The target is a HigA2-like helix-turn-helix domain-containing protein from Hyphomicrobiales.

Target sequence: MTVRADLLLQIREWIRGWDLPQERAATRLDLTRPRLDDLMRCKRDTFSLDALVTIATASVLRIHLEDAA

Starting minibinder: SKAEELILEALAFVISYFLEVLRRIIEEEIRDPKKVKEFKKELEKIYNDYKKAAKARDIKGLYKVIEKLKNLGKKLDEQIALEIALGLHPNNQ

Predicted complex (target, then binder):
């Protein structure tokens, strides 16, 4: 299992921690539903490292800022 | 402020996480030893920028570190794609 696969699994776990329907999670990340679906199925070949940094940053920031609300 | 503290914590976490992720990718997935050395040097510069911004609690600086991590990620993807095209990678799933 590659480092990229481990990364995708971690981001997926952060998003699952929101306990939201996938449609709401996609909106929160500013992703289309098919794009989020690719992420949740760990289709590593469809995500650049640059995109994963962006998605992960948004995921972690949303967790921290949502708790403050 | 509490919002600033939460942002600092989130950025420090994600930057530290990706510093380690990119280090692993360089060491485990790049086959060209000259490129490994080059990318490790670039990662070390990003780590130093991170340390300075984190110590100064510089949120703008931390976002710039994230941009540098993204740019290095692009370079790593390009190098991996090149090495795959040259037949240097095993086809693993």

All structures and binding outcomes here are computer predictions, not laboratory measurements.

What does I25V do to the starting binder? I25, in the binder's first helix, rests against target V3 and L49.

Result: Predicted binding holds steady. Valine reaches the same residues, so the lost carbon seems dispensable. The starting design remains the parent, the best so far and the basis for the next variant.

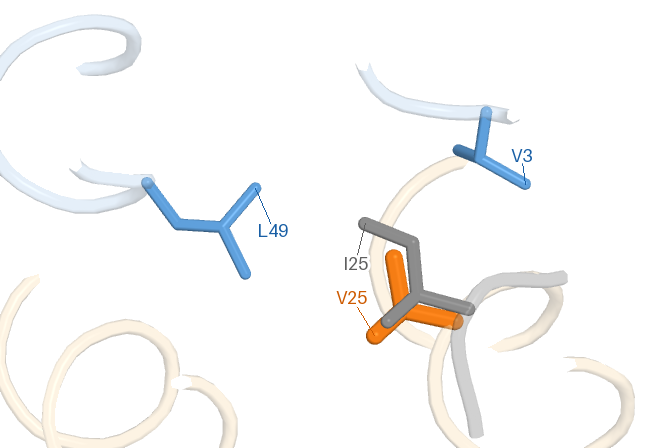
I25V beside target V3 and L49, with the old side chain gray, the new one orange and target residues blue. In every panel, a dashed line is a polar contact in that particular model; a bond that most other predictions lack is treated as absent in the text.

How does L76V fare? This leucine in the third helix also meets target L49.

Result: Binding is predicted to stay about level, so the parent stays. Valine still reaches L49. Elsewhere, binder E29 gains a salt bridge to target R4, while binder R24 loses its bridge to target D6.

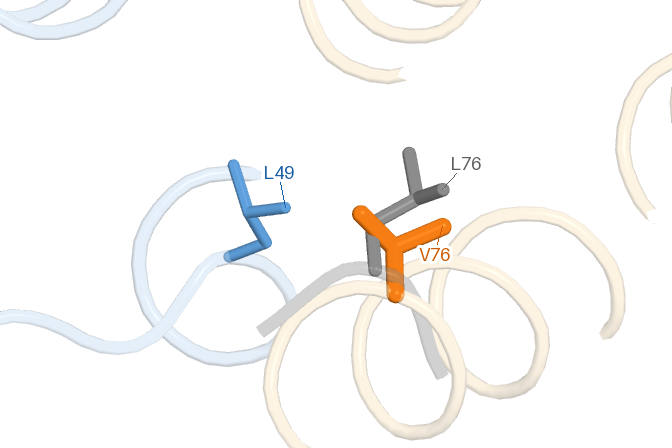
L76V next to target L49.

What about E9Q, which removes a first-helix charge that only grazes target H64?

Result: Predicted binding hardly moves, and the mutation is dropped. Glutamine is just as peripheral, suggesting that this charge matters little.

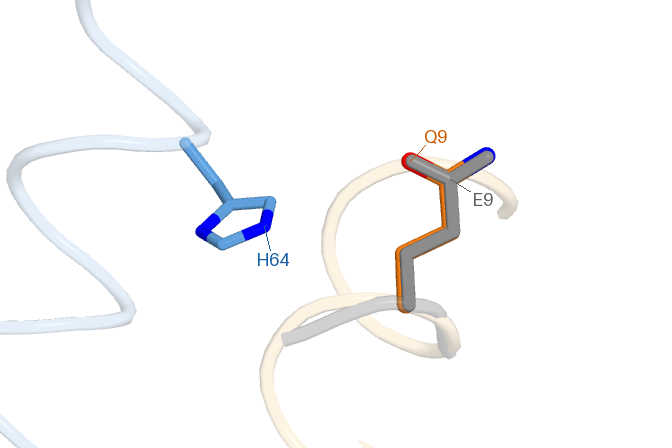
E9Q near target H64.

What happens with Y17N? The first-helix tyrosine lies against target L7, Q10 and W14.

Result: The swap is predicted to diminish binding sharply and is discarded. Asparagine makes no lasting contact, and binder V14 shifts from target A56 to V60. A short polar group probably cannot cover the surface that the ring did.

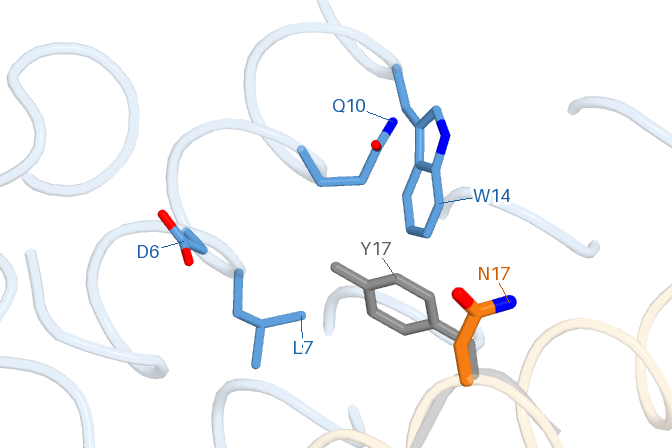
Y17N with target D6, L7, Q10 and W14.

Does I7L make a difference? This first-helix isoleucine leans on target L61.

Result: The variant is predicted to bind much like the parent, which stays. Leucine only skims L61, but binder L11 picks up that contact, perhaps offsetting this and small losses nearby.

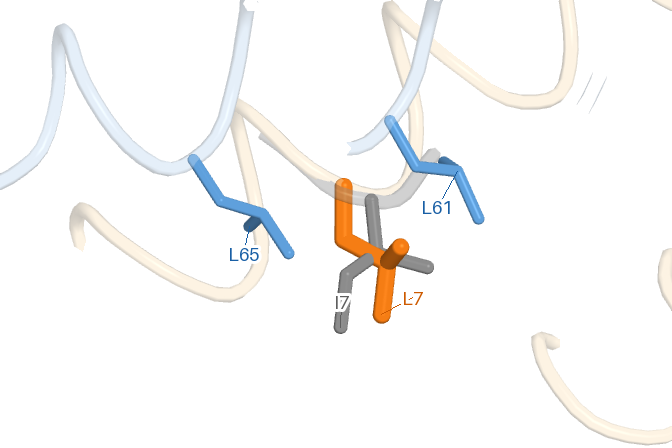
I7L beside target L61 and L65.

What comes of F13E+Y17D+R24Y+D77S? F13 touches target W14 and V60, and Y17 covers L7, Q10 and W14. R24 meets target V3 and pairs with D6. D77 forms a salt bridge with target R4, touches L49 and hydrogen-bonds to its backbone.

Result: Together they are predicted to diminish binding severely, with no reliable docked structure, and are discarded. Placing acids against nonpolar surface while removing salt bridges is a plausible cause, though no single mutation can be blamed.

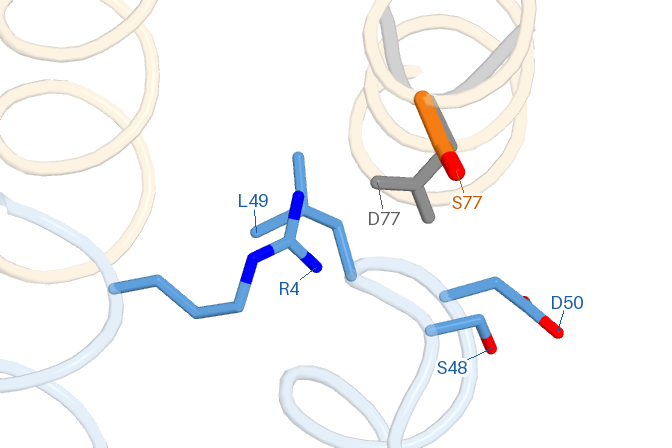
D77S overlaid on the parent's pose, with target R4, S48, L49 and D50.

How does the third helix take G73N? The glycine makes only glancing contact with target L49.

Result: This is predicted to diminish binding greatly, and the parent stands. The complex no longer has a dependable arrangement. The helix may approach too closely here to leave room for asparagine.

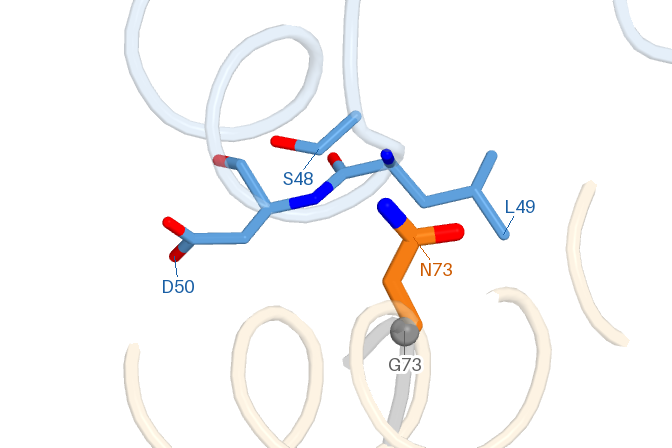
G73N overlaid on the parent's pose, near target S48, L49 and D50.

What does Y17L do, putting a nonpolar side chain where tyrosine spans target L7, Q10 and W14?

Result: Leucine is predicted to diminish binding, though less than asparagine, and is also dropped. It keeps W14 but loses L7 and Q10. Hydrophobic character seems to help, but tyrosine's reach appears to matter too.

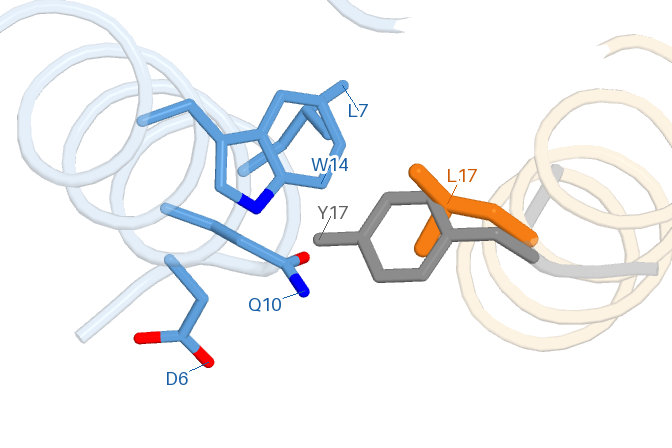
Y17L with target D6, L7, Q10 and W14.

And F13L, one turn away? The phenylalanine sits against target W14 and V60.

Result: F13L is predicted to boost binding, and this variant becomes the parent. Leucine touches the same residues, so the contacts alone do not explain the gain. Its smaller side chain may simply fit more comfortably.

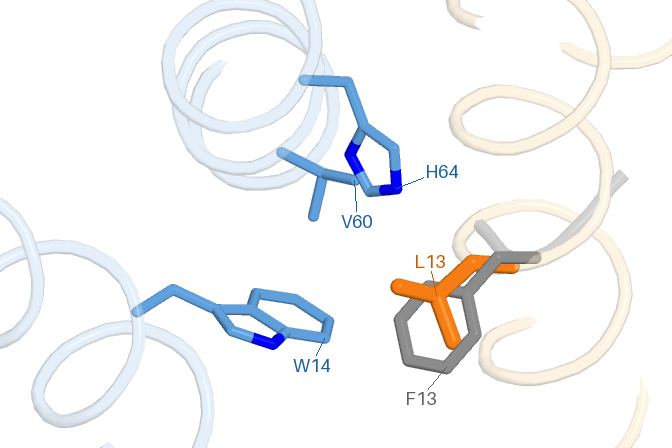
F13L with target W14, V60 and H64.

What is the effect of K45S? This second-helix lysine has no regular contact with the target.

Result: Predicted binding is essentially unchanged, and the mutation is left behind. Serine also stays clear of the target, consistent with a position outside the interface.

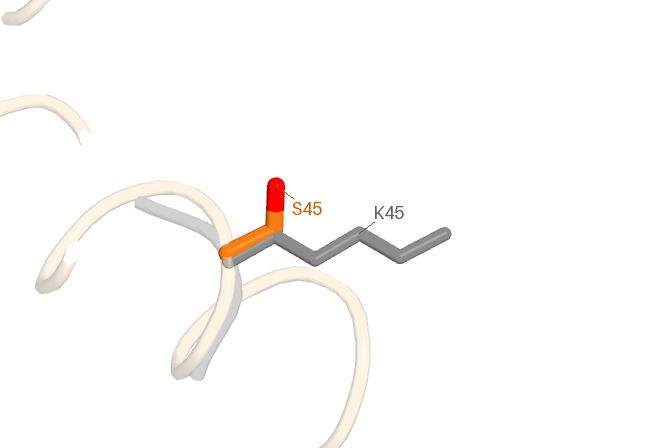
K45S, with no target residue close enough to draw.

How does V14R play out? The valine, midway along the first helix, nestles against target A56.

Result: Arginine is predicted to diminish binding steeply and is rejected. No convincing complex emerges, probably because a long, charged side chain is a poor fit for this close, nonpolar contact.

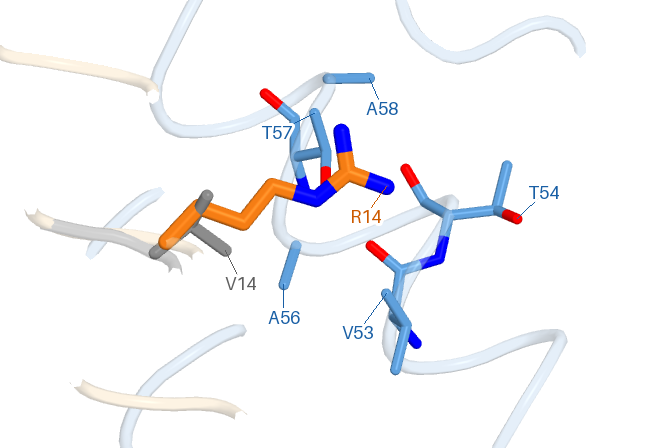
V14R overlaid on the parent's pose, with target V53, T54, A56, T57 and A58.

What follows from A10P+L13M+Y17L+K70F? A10 sits against target V60, L61 and H64, L13 against W14 and V60, and Y17 against L7, Q10 and W14. K70 lies along target D50 and V53 and hydrogen-bonds to T54.

Result: The combination is predicted to diminish binding heavily and is dropped, its placement on the target uncertain. Y17L was already unfavorable alone, proline tends to disrupt helices, and phenylalanine cannot make lysine's hydrogen bond. Any of these could contribute.

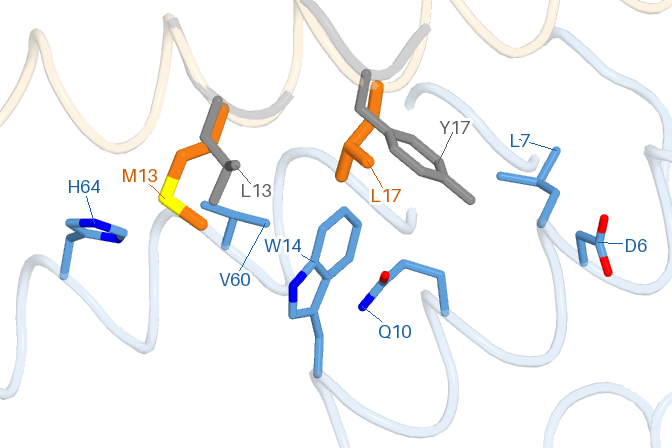
Y17L and L13M overlaid on the parent's pose, with target D6, L7, Q10, W14, V60 and H64.

What about V21D? This first-helix valine just brushes target V3 and L7.

Result: Aspartate is predicted to diminish binding drastically, leaving no trustworthy pose, so the parent is kept. Burying a charge among nonpolar residues is likely costly, even where the original contact was light.

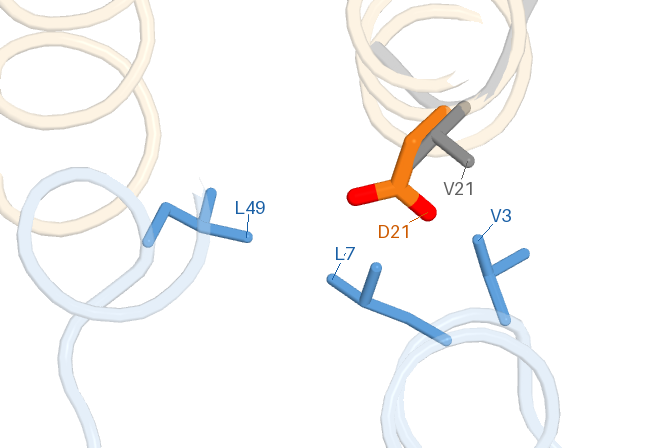
V21D overlaid on the parent's pose, with target V3, L7 and L49.

How does V21A+L22Y+I25V+H89L compare? V21 lightly meets target V3 and L7, L22 grazes L49, and I25 touches V3 and L49. H89, in a loop, has no stable target contact.

Result: This set is predicted to boost binding, and all four mutations enter the new parent. A21 settles against target L7, Y22 rests on L49, V25 keeps V3, and L89 stays off the target. Binder F18 also reaches target L52. Smaller side chains may let the helix sit closer while tyrosine covers L49, but the credit cannot be divided. I25V alone was neutral earlier.

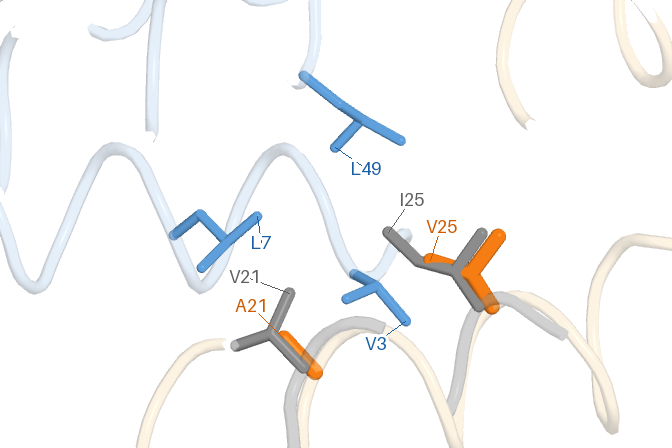
I25V and V21A with target V3, L7 and L49.

Where does A10V+Y22F+R24N+Q93E lead? A10 contacts target V60, L61 and H64, Y22 contacts L49, and R24 meets V3 and pairs with D6. The terminal Q93 skims target R44 and D45.

Result: These mutations are predicted to diminish binding substantially and are not kept. V10 and F22 retain their partners, but N24 loses the salt bridge and scarcely reaches V3. E93 has no lasting contact, and binder V14 leaves target A56. The missing bridge or crowding at position 10 may contribute, although the L76V variant lost that bridge, while gaining another, at little predicted cost.

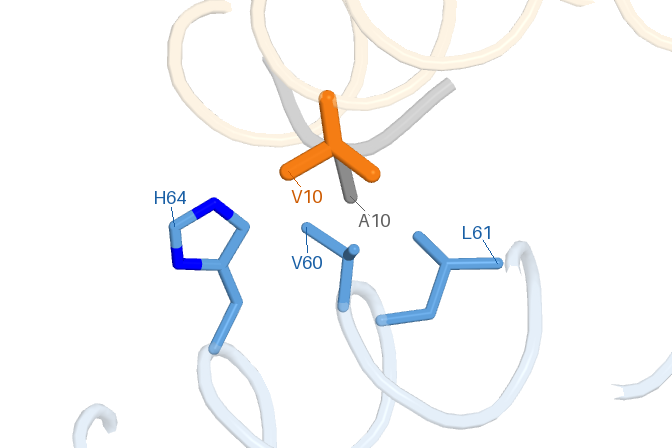
A10V with target V60, L61 and H64.

What does V14N+F18L+Y22V+K74N do? V14 touches target A56, F18 spans L7, L52, V53 and A56, Y22 meets L49, and K74 lies against D50.

Result: The variant is predicted to diminish binding markedly, with no well-defined complex, and is set aside. Shrinking two aromatics and making position 14 polar probably erodes the hydrophobic face, though the individual effects are unknown.

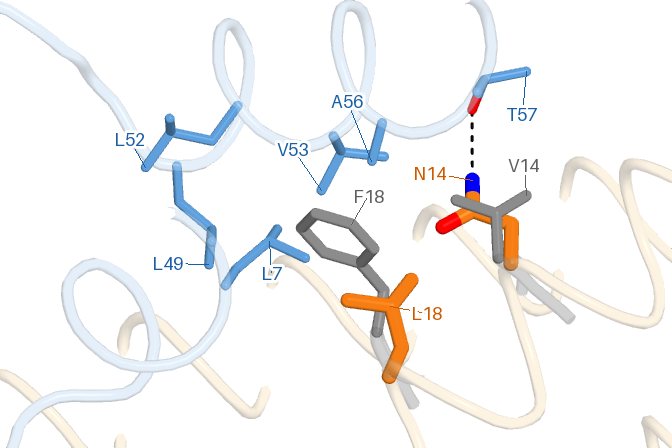
F18L and V14N overlaid on the parent's pose, with target L7, L49, L52, V53, A56 and T57.

What happens with A21L+E29L+G73W+K74H? A21 touches target L7, E29 hydrogen-bonds to the backbone of V3, G73 grazes L49, and K74 meets D50.

Result: The group is predicted to diminish binding strongly, giving no credible docking, and the parent stays. Tryptophan at 73 is a suspect, since even asparagine fared badly there. Added bulk at 21 and removal of the E29 hydrogen bond could also matter.

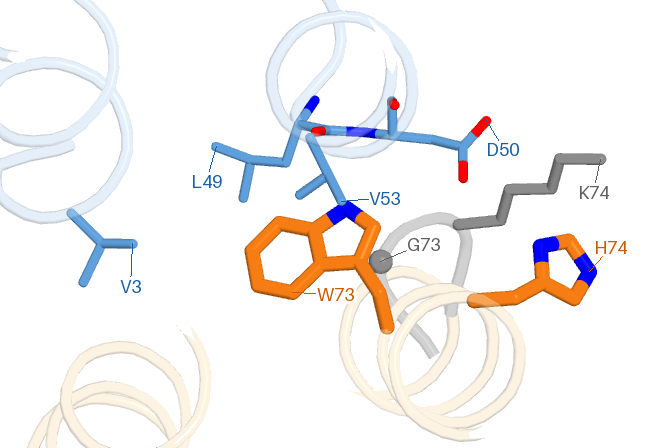
G73W and K74H overlaid on the parent's pose, with target V3, L49, D50 and V53.

The best design carries F13L+V21A+L22Y+I25V+H89L. It is predicted to bind far better than the starting binder, with a confidently modelled interface.

Final sequence: SKAEELILEALALVISYFLEAYRRVIEEEIRDPKKVKEFKKELEKIYNDYKKAAKARDIKGLYKVIEKLKNLGKKLDEQIALEIALGLLPNNQ

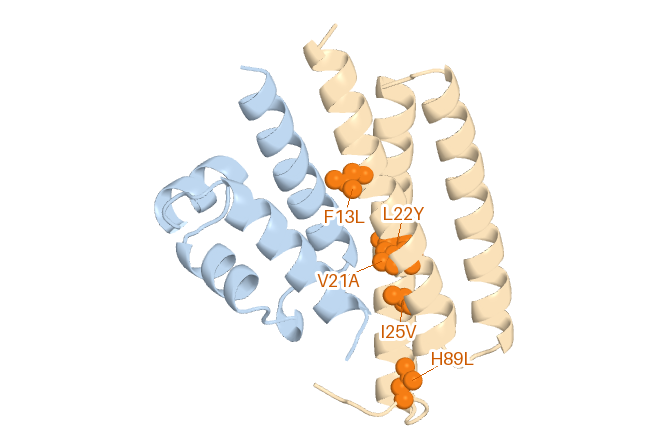
The final complex, with the target pale blue, the binder pale orange and side chains that differ from the start as orange spheres.

For this target, the predictions favor a long hydrophobic face on the binder's first helix. Y17 covers target L7, Q10 and W14 better than either replacement tried alone, and leucine is preferred over phenylalanine at 13. Small nonpolar A10, V14 and A21 accompany aromatic F18 and Y22, which reach target L52, V53 and L49, though the aromatics and A10 were only varied alongside other mutations. Binder positions 7, 25 and 76 tolerate modest aliphatic swaps.

Polar contacts border this face: binder R24 with target D6, E29 with the V3 backbone, K70 with T54, and D77 with R4 and the L49 backbone. None was mutated alone, but keeping them is the cautious choice. The predictions argue most clearly against arginine at binder position 14, aspartate at 21, shorter side chains at 17, and added bulk in place of G73.